Designing a minibinder for a phage terminase domain

The target is a Bacillota protein containing a phage terminase large subunit C-terminal domain. The site is a patch of beta sheet, rich in isoleucines and aromatic residues and bordered by charged side chains. Everything here, structures and binding outcomes alike, comes from computational prediction rather than measurement.

Target sequence: MVYSLCKYAERQGRKDVHDPTAFVALAVDQNEKKIYIFDELYQKGLSNQKIYERLAEKGYEKSTIIADSAEPKSIDELKRLGLRRIRGCSKGRDSVMHGIQFIQNYKIIIHPKCIHFIEEINNYVYAKDREGNTLNKPIDEFNHLMDAMRYAMEVFMEKRKARAVPSLY

Starting binder, 85 residues: MSELDRLLAEAARFLRRSGPRGRRILREAARRRRERPRPSKPAVYMIPSTDEGGIEFLEFVWFMADQRAGRELSEEEFLALLRRA

Backbone model:
Amino acid sequence: MVYSLCKYAERQGRKDVHDPTAFVALAVDQNEKKIYIFDELYQKGLSNQKIYERLAEKGYEKSTIIADSAEPKSIDELKRLGLRRIRGCSKGRDSVMHGIQFIQNYKIIIHPKCIHFIEEINNYVYAKDREGNTLNKPIDEFNHLMDAMRYAMEVFMEKRKARAVPSLY
Amino acid sequence: MSELDRLLAEAARFLRRSGPRGRRILREAARRRRERPRPSKPAVYMIPSTDEGGIEFLEFVWFMADQRAGRELSEEEFLALLRRA
């Protein structure tokens, strides 16, 4: 099982101080190509102490957590607080679109309690220019839990080794 | 209480409350595990109020049990976990 955290608000006062903490708990069946979304934390204004407390209360303290690598100080603080297996996602690995395309090979099965994840996935679409032409990038809204899922799924892109199955096709 | 223990309790409660419908849904989940049909549908919610959602929910709980056990559990083994929940 893999968990992912996207937090960008209030560090450095940068992008948007109102961005929520977006955490998603997911399990991946690579053989059947299924992503199970079974828990979330989606809330604005959480300090790193509060994030730790909420994740520990949910039972994820010892879990592997992949976080936004753009926040190295937050990752270090959360690890010191008790998230022993938190680490940043890989920088410069793949474009956002490559990650989206990888996920598109999977069936996504969502627990109904994940209401914010459901809202995002139902609204997460390609961006358009002023003329209405579809761009090859996602919109910059409804993307916090979508980004968190993409970060978690990078683990499975990294763990893909040379194919054990001889494929000539 | 572990995540799997909570999921097993939720699944057991669903099955007890659903009667014959729940048994049909469990039978279909077991069939899918045996036959491994290729999924062709878009995203699906684990919503026990629909047959497809109930099937996916039971498949998820069974998959989580497999992960804890480190192997694929038989139907008999999975049912034993549900009885204890």
């Amino acid at each position: 099982m893999v968990y992912s955290l996207c937090k960008y608000a209030e560090r450095q006062g940068r992008k948007d101080v109102h961005d929520p903490t977006a955490f998603v708990a997911l399990a991946v069946d690579q053989n059947e190509k299924k992503i199970y979304i079974f828990d979330e934390l989606y809330q604005k204004g959480l300090s790193n102490q509060k994030i730790y407390e909420r994740l520990a209360e949910k039972g994820y303290e010892k879990s592997t957590i992949i976080a936004d690598s753009a926040e190295p100080k937050s990752i270090d603080e959360l690890k010191r607080l008790g998230l022993r297996r938190i680490r940043g996602c890989s920088k410069g690995r793949d474009s956002v679109m490559h990650g989206i395309q990888f996920i598109q090979n999977y069936k996504i099965i969502i627990h109904p309690k994940c209401i914010h994840f459901i809202e995002e996935i139902n609204n997460y679409v390609y961006a358009k220019d002023r003329e209405g032409n579809t761009l090859n990038k996602p919109i910059d809204e409804f993307n916090h839990l979508m980004d968190a899922m993409r970060y978690a799924m990078e683990v499975f892109m990294e763990k893909r080794k040379a194919r054990a199955v001889p494929s000539l096709y | 209480m572990s995540e799997l223990d909570r999921l097993l309790a939720e699944a057991a409660r669903f099955l007890r409350r659903s009667g014959p419908r729940g048994r049909r849904i469990l039978r279909e989940a077991a069939r899918r595990r045996r036959e491994r049909p290729r999924p062709s549908k878009p995203a699906v919610y684990m919503i026990p109020s629909t047959d497809e959602g109930g099937i996916e929910f039971l498949e998820f709980v069974w998959f989580m049990a497999d992960q804890r056990a480190g192997r694929e559990l038989s139907e008999e083994e999975f049912l034993a976990l549900l009885r204890r929940a």

The starting binder pairs a short strand with the target's backbone at Ile108 and Ile110. Its third helix lies across the target's Val28, Tyr36 and Phe38, while its first helix reaches the target's Tyr60 and His111. Each variant is built on and compared with the current lead, initially this design.

The first variant changes Phe60 to Trp in the binder's third helix, where the phenyl ring rests against the target's Tyr36 and Phe38. The predicted affinity check comes back sharply down. No reliable pose emerges, so I can only infer that this spot suits phenylalanine's size and nonpolar character.

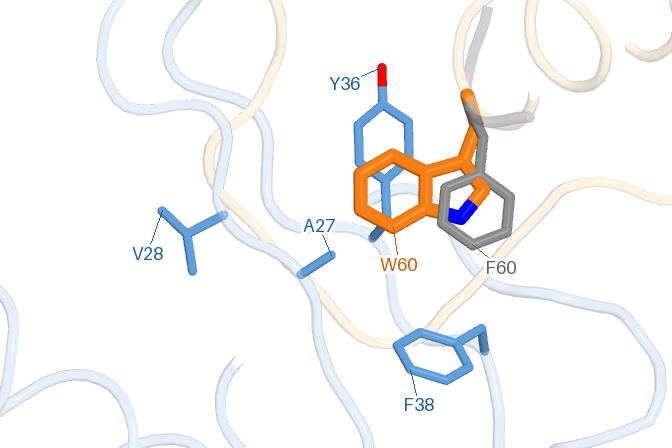
Phe60 to Trp, laid onto the earlier pose, with the old side chain gray, the new one orange and target residues Ala27, Val28, Tyr36 and Phe38 blue. Each close-up shows one of several predicted models, with close polar atoms joined by dashes; a bond that most other predictions lack is treated as absent in the text.

Glu56 to Lys alters a residue in the same helix that forms salt bridges with the target's Lys34 and Lys107 and touches Ile109. This variant's modelled binding is far weaker than the current lead's. Its placement is uncertain, but repulsion from the two target lysines is a likely cause.

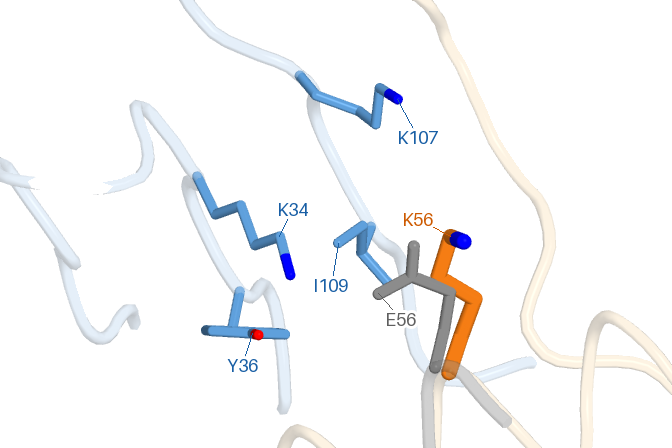
Glu56 to Lys, with the target's Lys34, Tyr36, Lys107 and Ile109.

Glu56 to Arg replaces the same lysine-bridging carboxylate with a guanidinium group. With arginine in place, the target is predicted to be engaged less well. There is again no dependable pose, and positive charge is the plausible common problem.

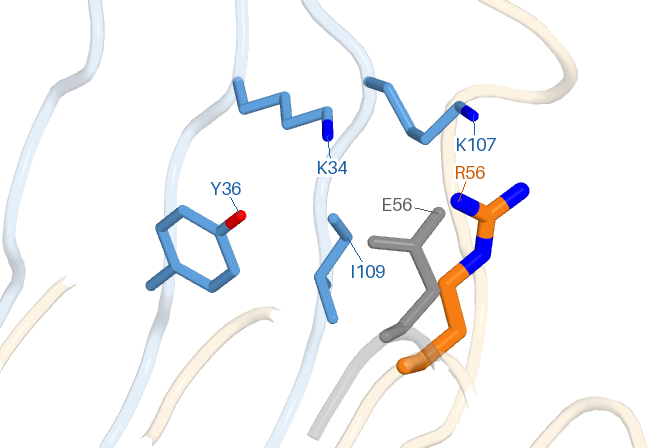
Glu56 to Arg, with the target's Lys34, Tyr36, Lys107 and Ile109.

Glu3 to Pro sits at the start of the binder's first helix, where glutamate hydrogen-bonds to the target's Tyr3 and touches Phe38 and Tyr60. The computed call is that binding is up by a wide margin, and this becomes the current lead. Proline settles against the target's Gly59 and Tyr60, while the binder's Arg6 gains a salt bridge to the target's Asp39 and contact with Lys58. Proline is well tolerated in a helix's first turn, and its rigidity may help seat this end.

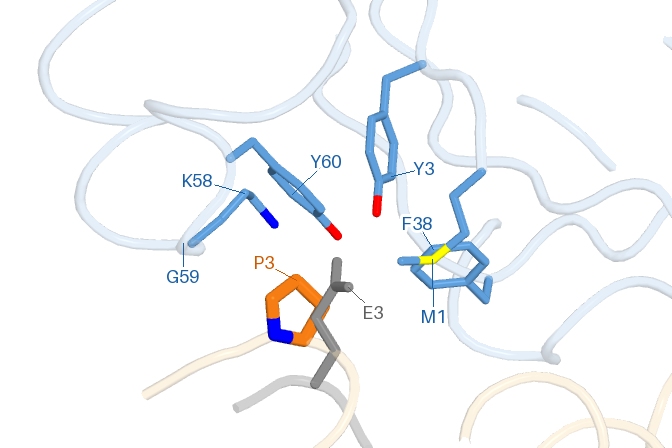
Glu3 to Pro, with target residues including Tyr3, Phe38, Gly59 and Tyr60.

Further along that helix, Glu10 to His changes a residue that leans on and hydrogen-bonds to the target's His111. My read of the prediction is probably a large loss in affinity. The new histidine only grazes His111, and the binder's Arg6 loses its salt bridge. Glutamate seems the better hydrogen-bond partner, and contacts gained by the binder's Pro39 and Ile47 do not compensate.

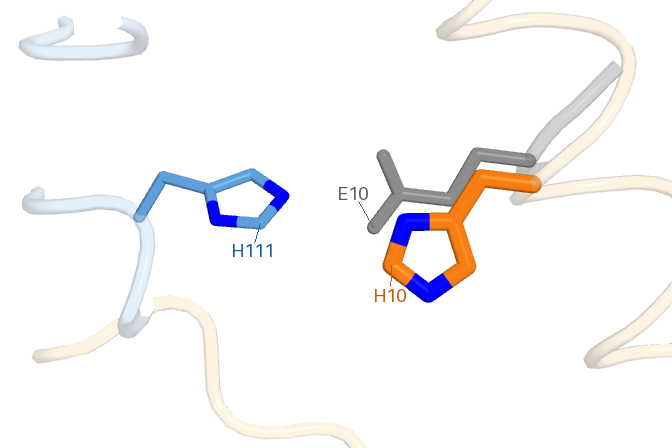
Glu10 to His, with the target's His111.

Ala43 to Val enlarges a binder strand residue whose backbone hydrogen-bonds to the target's Ile108. Predicted affinity is flagged as down. Valine makes only glancing contact with the target's Ile108, Ile110 and Ile121, so it may disturb the strand pairing without reaching far enough to pack well.

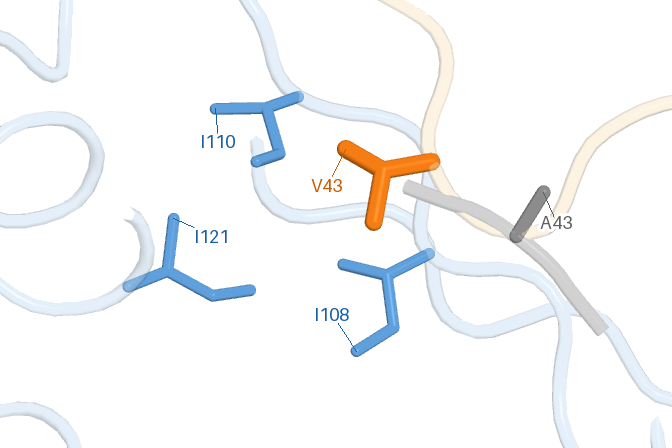
Ala43 to Val, with the target's Ile108, Ile110 and Ile121.

Arg36 to Tyr changes a binder loop residue that forms a salt bridge with the target's Glu32. Assessed against the current lead, this variant's predicted binding is much weaker. Tyrosine finds no lasting contact, which suggests that the charge pair helps hold this loop to the target.

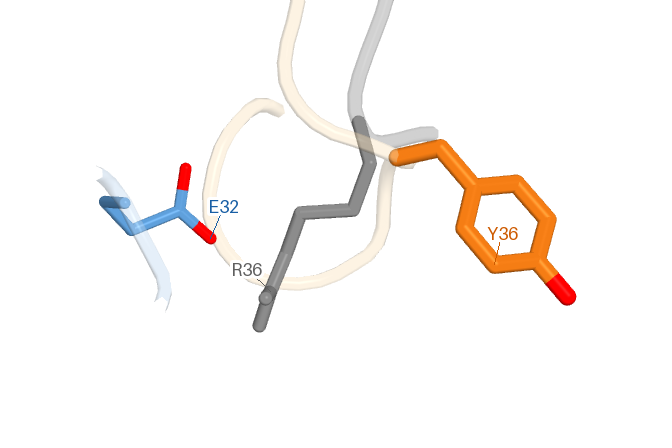
Arg36 to Tyr, with the target's Glu32.

Met64 to Ser shortens a side chain in the binder's third helix that lies against the target's Phe38. With serine in place, modelled engagement is far worse. The complex cannot be placed with confidence, but a small polar residue would presumably leave that aromatic surface uncovered.

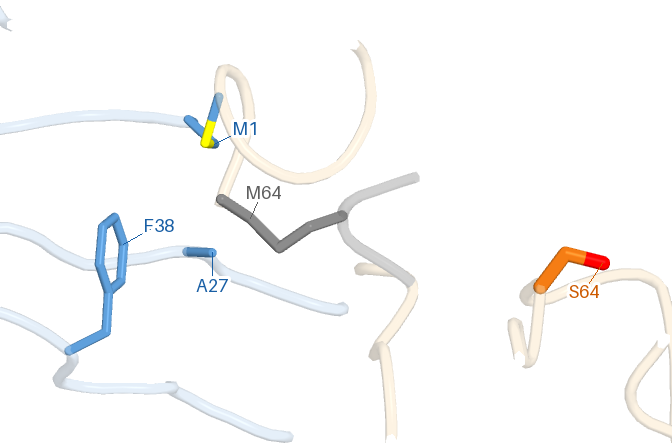
Met64 to Ser, laid onto the earlier pose, with the target's Met1, Ala27 and Phe38.

Glu56 to Arg now appears on the Pro3 background, where glutamate still pairs with the target's Lys34 and Lys107 and touches Ile109. The call here is that predicted binding is far down. Arginine keeps the Ile109 contact but loses both salt bridges and sits near Lys34, which supports the idea of charge repulsion.

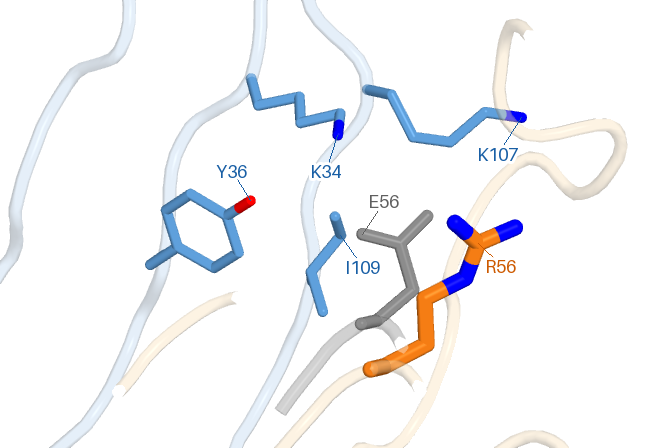
Glu56 to Arg, shown with Lys34, Tyr36, Lys107 and Ile109 of the target.

Phe63 to Trp enlarges a ring in the binder's third helix that covers the target's Val28, Asp29 and Tyr36. I read the model as showing a probable large loss in affinity. Tryptophan keeps those partners, adds the target's Met1 and Ala27, and hydrogen-bonds to Asp29. However, the binder's Glu59 loses its salt bridge to target Lys34, and the binder's Met64 leaves target Phe38. The bigger ring may make its contacts at its neighbours' expense.

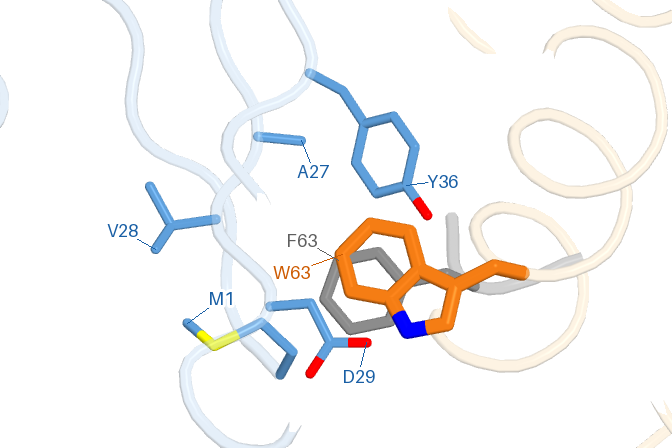
Phe63 to Trp, with the target's Met1, Ala27, Val28, Asp29 and Tyr36.

Ile47 to Asp lies in the loop after the binder's strand. In the current lead, this isoleucine contacts the target's Ile109, Ile110 and His111, with a backbone hydrogen bond to Ile110. The computed affinity check comes back up, and the mutation joins Pro3 in the current lead. Aspartate rests against the target's Pro112, while the binder's Leu7 and Met46 gain contact with the target's Phe38. A polar residue here may favor an alignment that leaves the hydrophobic spot to Met46.

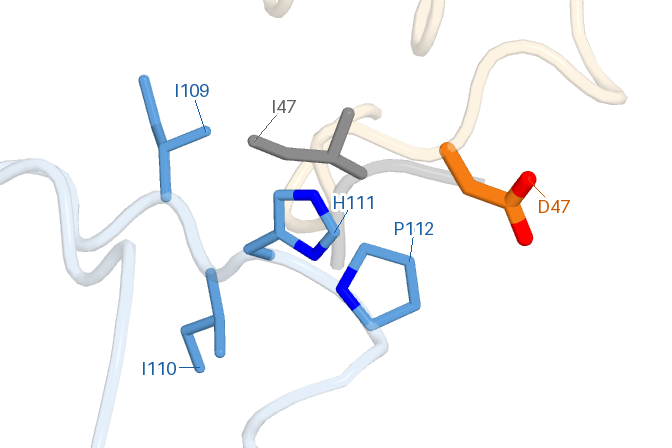
Ile47 to Asp, with the target's Ile109, Ile110, His111 and Pro112.

Arg36 to Asn replaces a binder arginine that now only brushes the target's Glu32. This variant's binding is expected to be weaker than the current lead's. Asparagine holds no consistent contact. So small a change in contacts explains little, though longer-range attraction to Glu32 may matter.

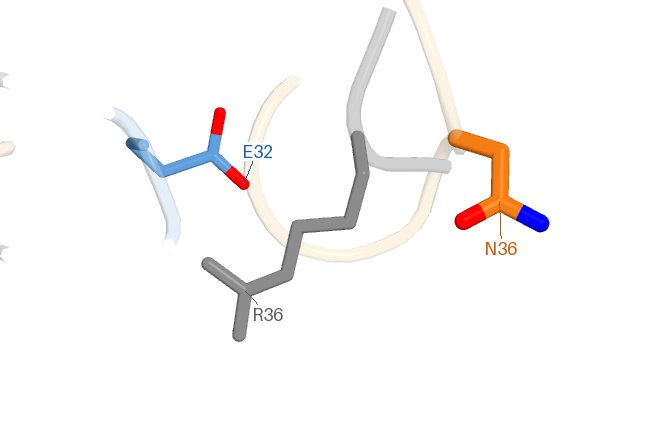
Arg36 to Asn, with the target's Glu32.

Ala43 to Ile changes the binder's strand where alanine now scarcely reaches the target's Lys107. With isoleucine in place, the target is predicted to be engaged better, making this the current lead. Ile43 nestles against the target's Ile121, and the binder's Pro42 gains a backbone hydrogen bond to target Ile108. The binder's Arg36 and Pro39 also gain contacts, although its Glu56 and Glu59 lose their salt bridges to target Lys34. Isoleucine may span a gap that valine could not, but the two were tested on different backgrounds.

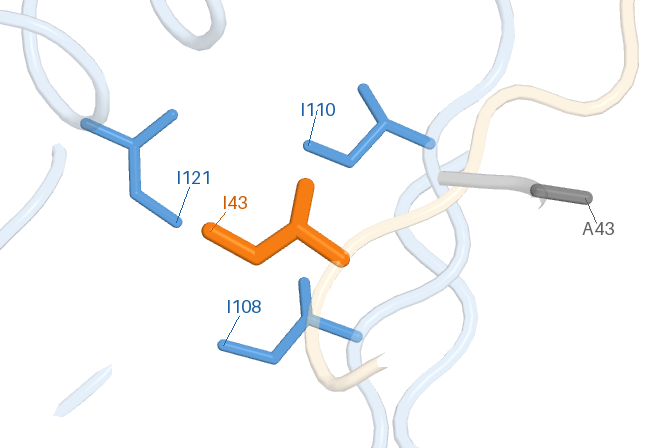
Ala43 to Ile, with the old binder laid onto the new pose beside the target's Ile108, Ile110 and Ile121.

Met46 to Glu changes a binder loop residue that touches the target's Phe38, Ile109, Ile110 and His111 and shares a backbone hydrogen bond with Ile110. The modelled verdict is that binding is down steeply. Glutamate contacts the target's Pro112 instead, and the backbone bonds to Ile108 and packing against Ile121 disappear. A charge probably cannot settle into this hydrophobic spot, which unseats the strand.

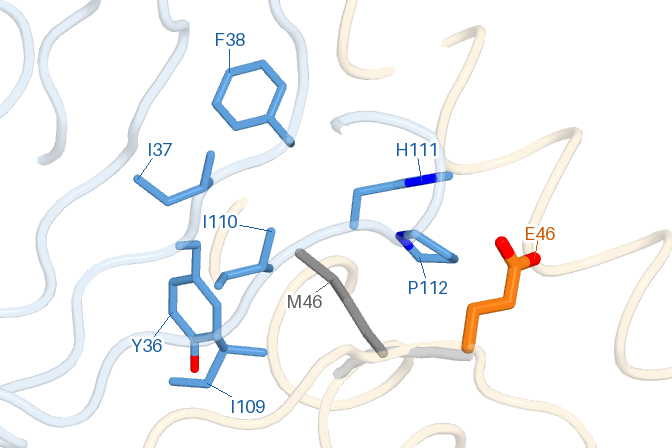
Met46 to Glu, with target residues including Phe38, Ile109, Ile110 and Pro112.

Met1 to Tyr changes the binder's first residue, which skims the target's Lys58 and Gly59. My read of this prediction is probably no real difference, and the current lead stays. Tyrosine only brushes Gly59, so this terminus seems to contribute little.

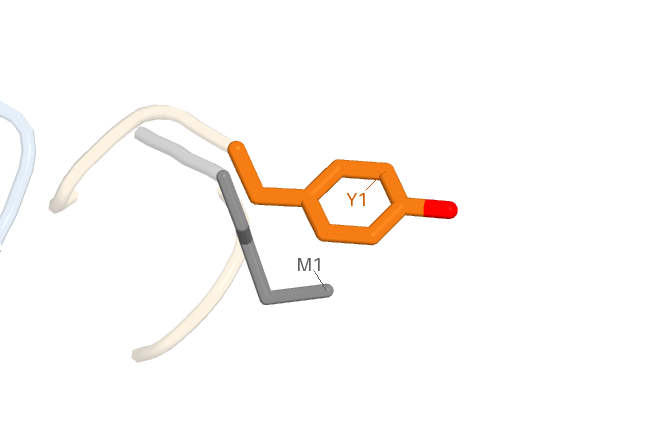
Met1 to Tyr, with no target residue near enough to draw.

Arg36 to Trp replaces a binder arginine that, in the current lead, lies against the target's Glu32 and forms a salt bridge with it. Predicted affinity is flagged as far down. Tryptophan makes only faint contact with the target's Asn31 and Glu32. As with tyrosine and asparagine, the missing positive charge is the likely cause.

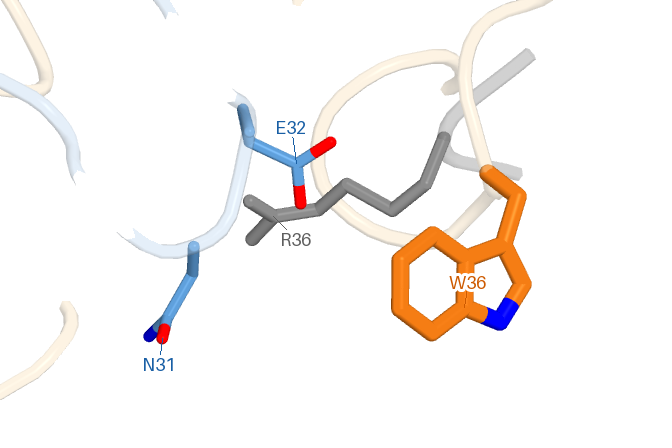
Arg36 to Trp, with the target's Asn31 and Glu32.

Met46 to His puts a ring where the binder's methionine meets the target's Phe38 and Ile109 through His111. This variant's computed binding is far weaker than the current lead's. Histidine keeps the backbone bond and most contacts but misses Phe38, and the binder's Asp47 leaves target Pro112. Together with the glutamate result, this suggests a need for a flexible, nonpolar side chain that reaches Phe38.

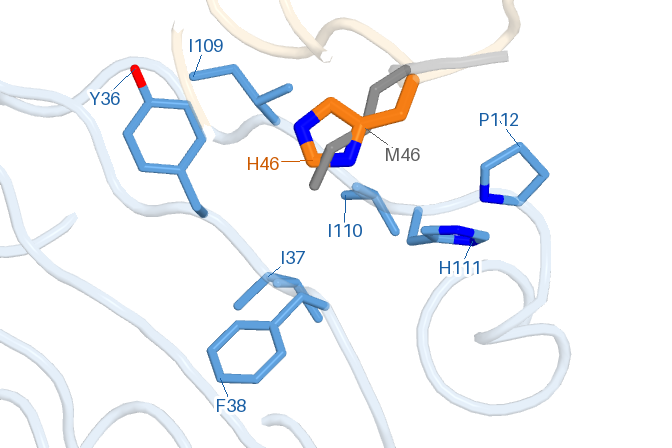
Met46 to His, with target residues including Phe38, Ile109, Ile110 and His111.

Phe60 to Asp puts a carboxylate where the binder's ring meets the target's Tyr36 and Phe38. With aspartate in place, predicted engagement is far worse. No trustworthy pose results, but trading aromatic packing for a charge against a hydrophobic surface is probably costly.

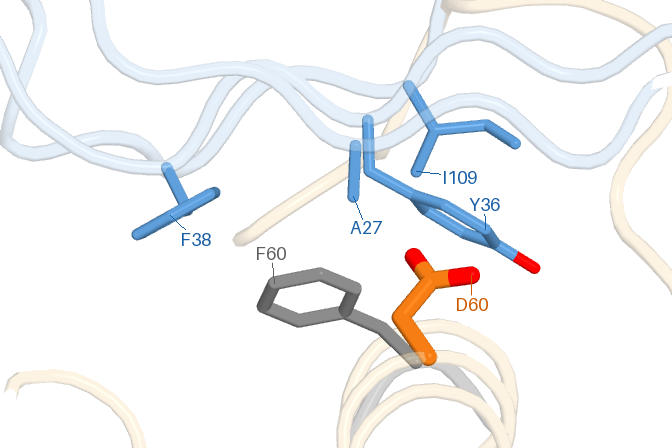
Phe60 to Asp, laid onto the earlier pose, with the target's Ala27, Tyr36, Phe38 and Ile109.

The best design overall carries Glu3 to Pro, Ala43 to Ile and Ile47 to Asp, and is predicted to bind far better than the start, with a confidently modelled interface.

Final sequence: MSPLDRLLAEAARFLRRSGPRGRRILREAARRRRERPRPSKPIVYMDPSTDEGGIEFLEFVWFMADQRAGRELSEEEFLALLRRA

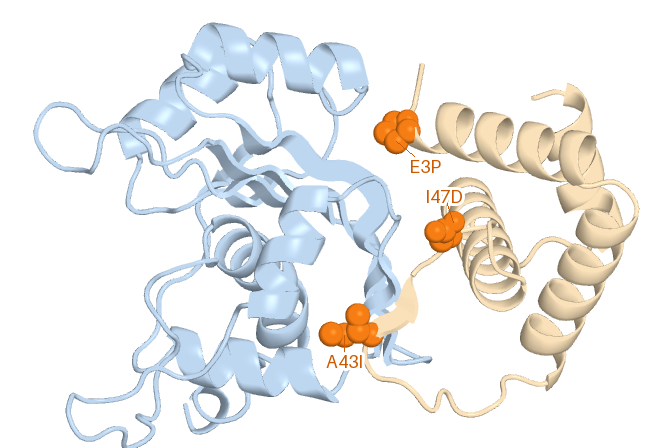
The whole final complex, with the target pale blue, the binder pale orange and side chains that differ from the start as orange spheres.

For this target, the predictions favor a binder strand paired with the target's Ile108 and Ile110, next to a closely fitted hydrophobic core. On the binder, that means Met46, Phe60 and Met64 around the target's Phe38, Phe63 over the target's Val28 and Tyr36, and isoleucine at 43 to reach the target's Ile121. The binder's Val44 and Tyr45 also line the interface, though neither was varied.

Around that core, they favor proline at binder position 3, aspartate at 47, and matched polar partners: Glu10 for the target's His111, Arg36 for its Glu32, and Glu56 for its Lys107. They disfavor positive charge at 56, neutral replacements at 36, polar residues at 46, 60 or 64, and tryptophan at 60 or 63, even where the larger ring touches more of the target.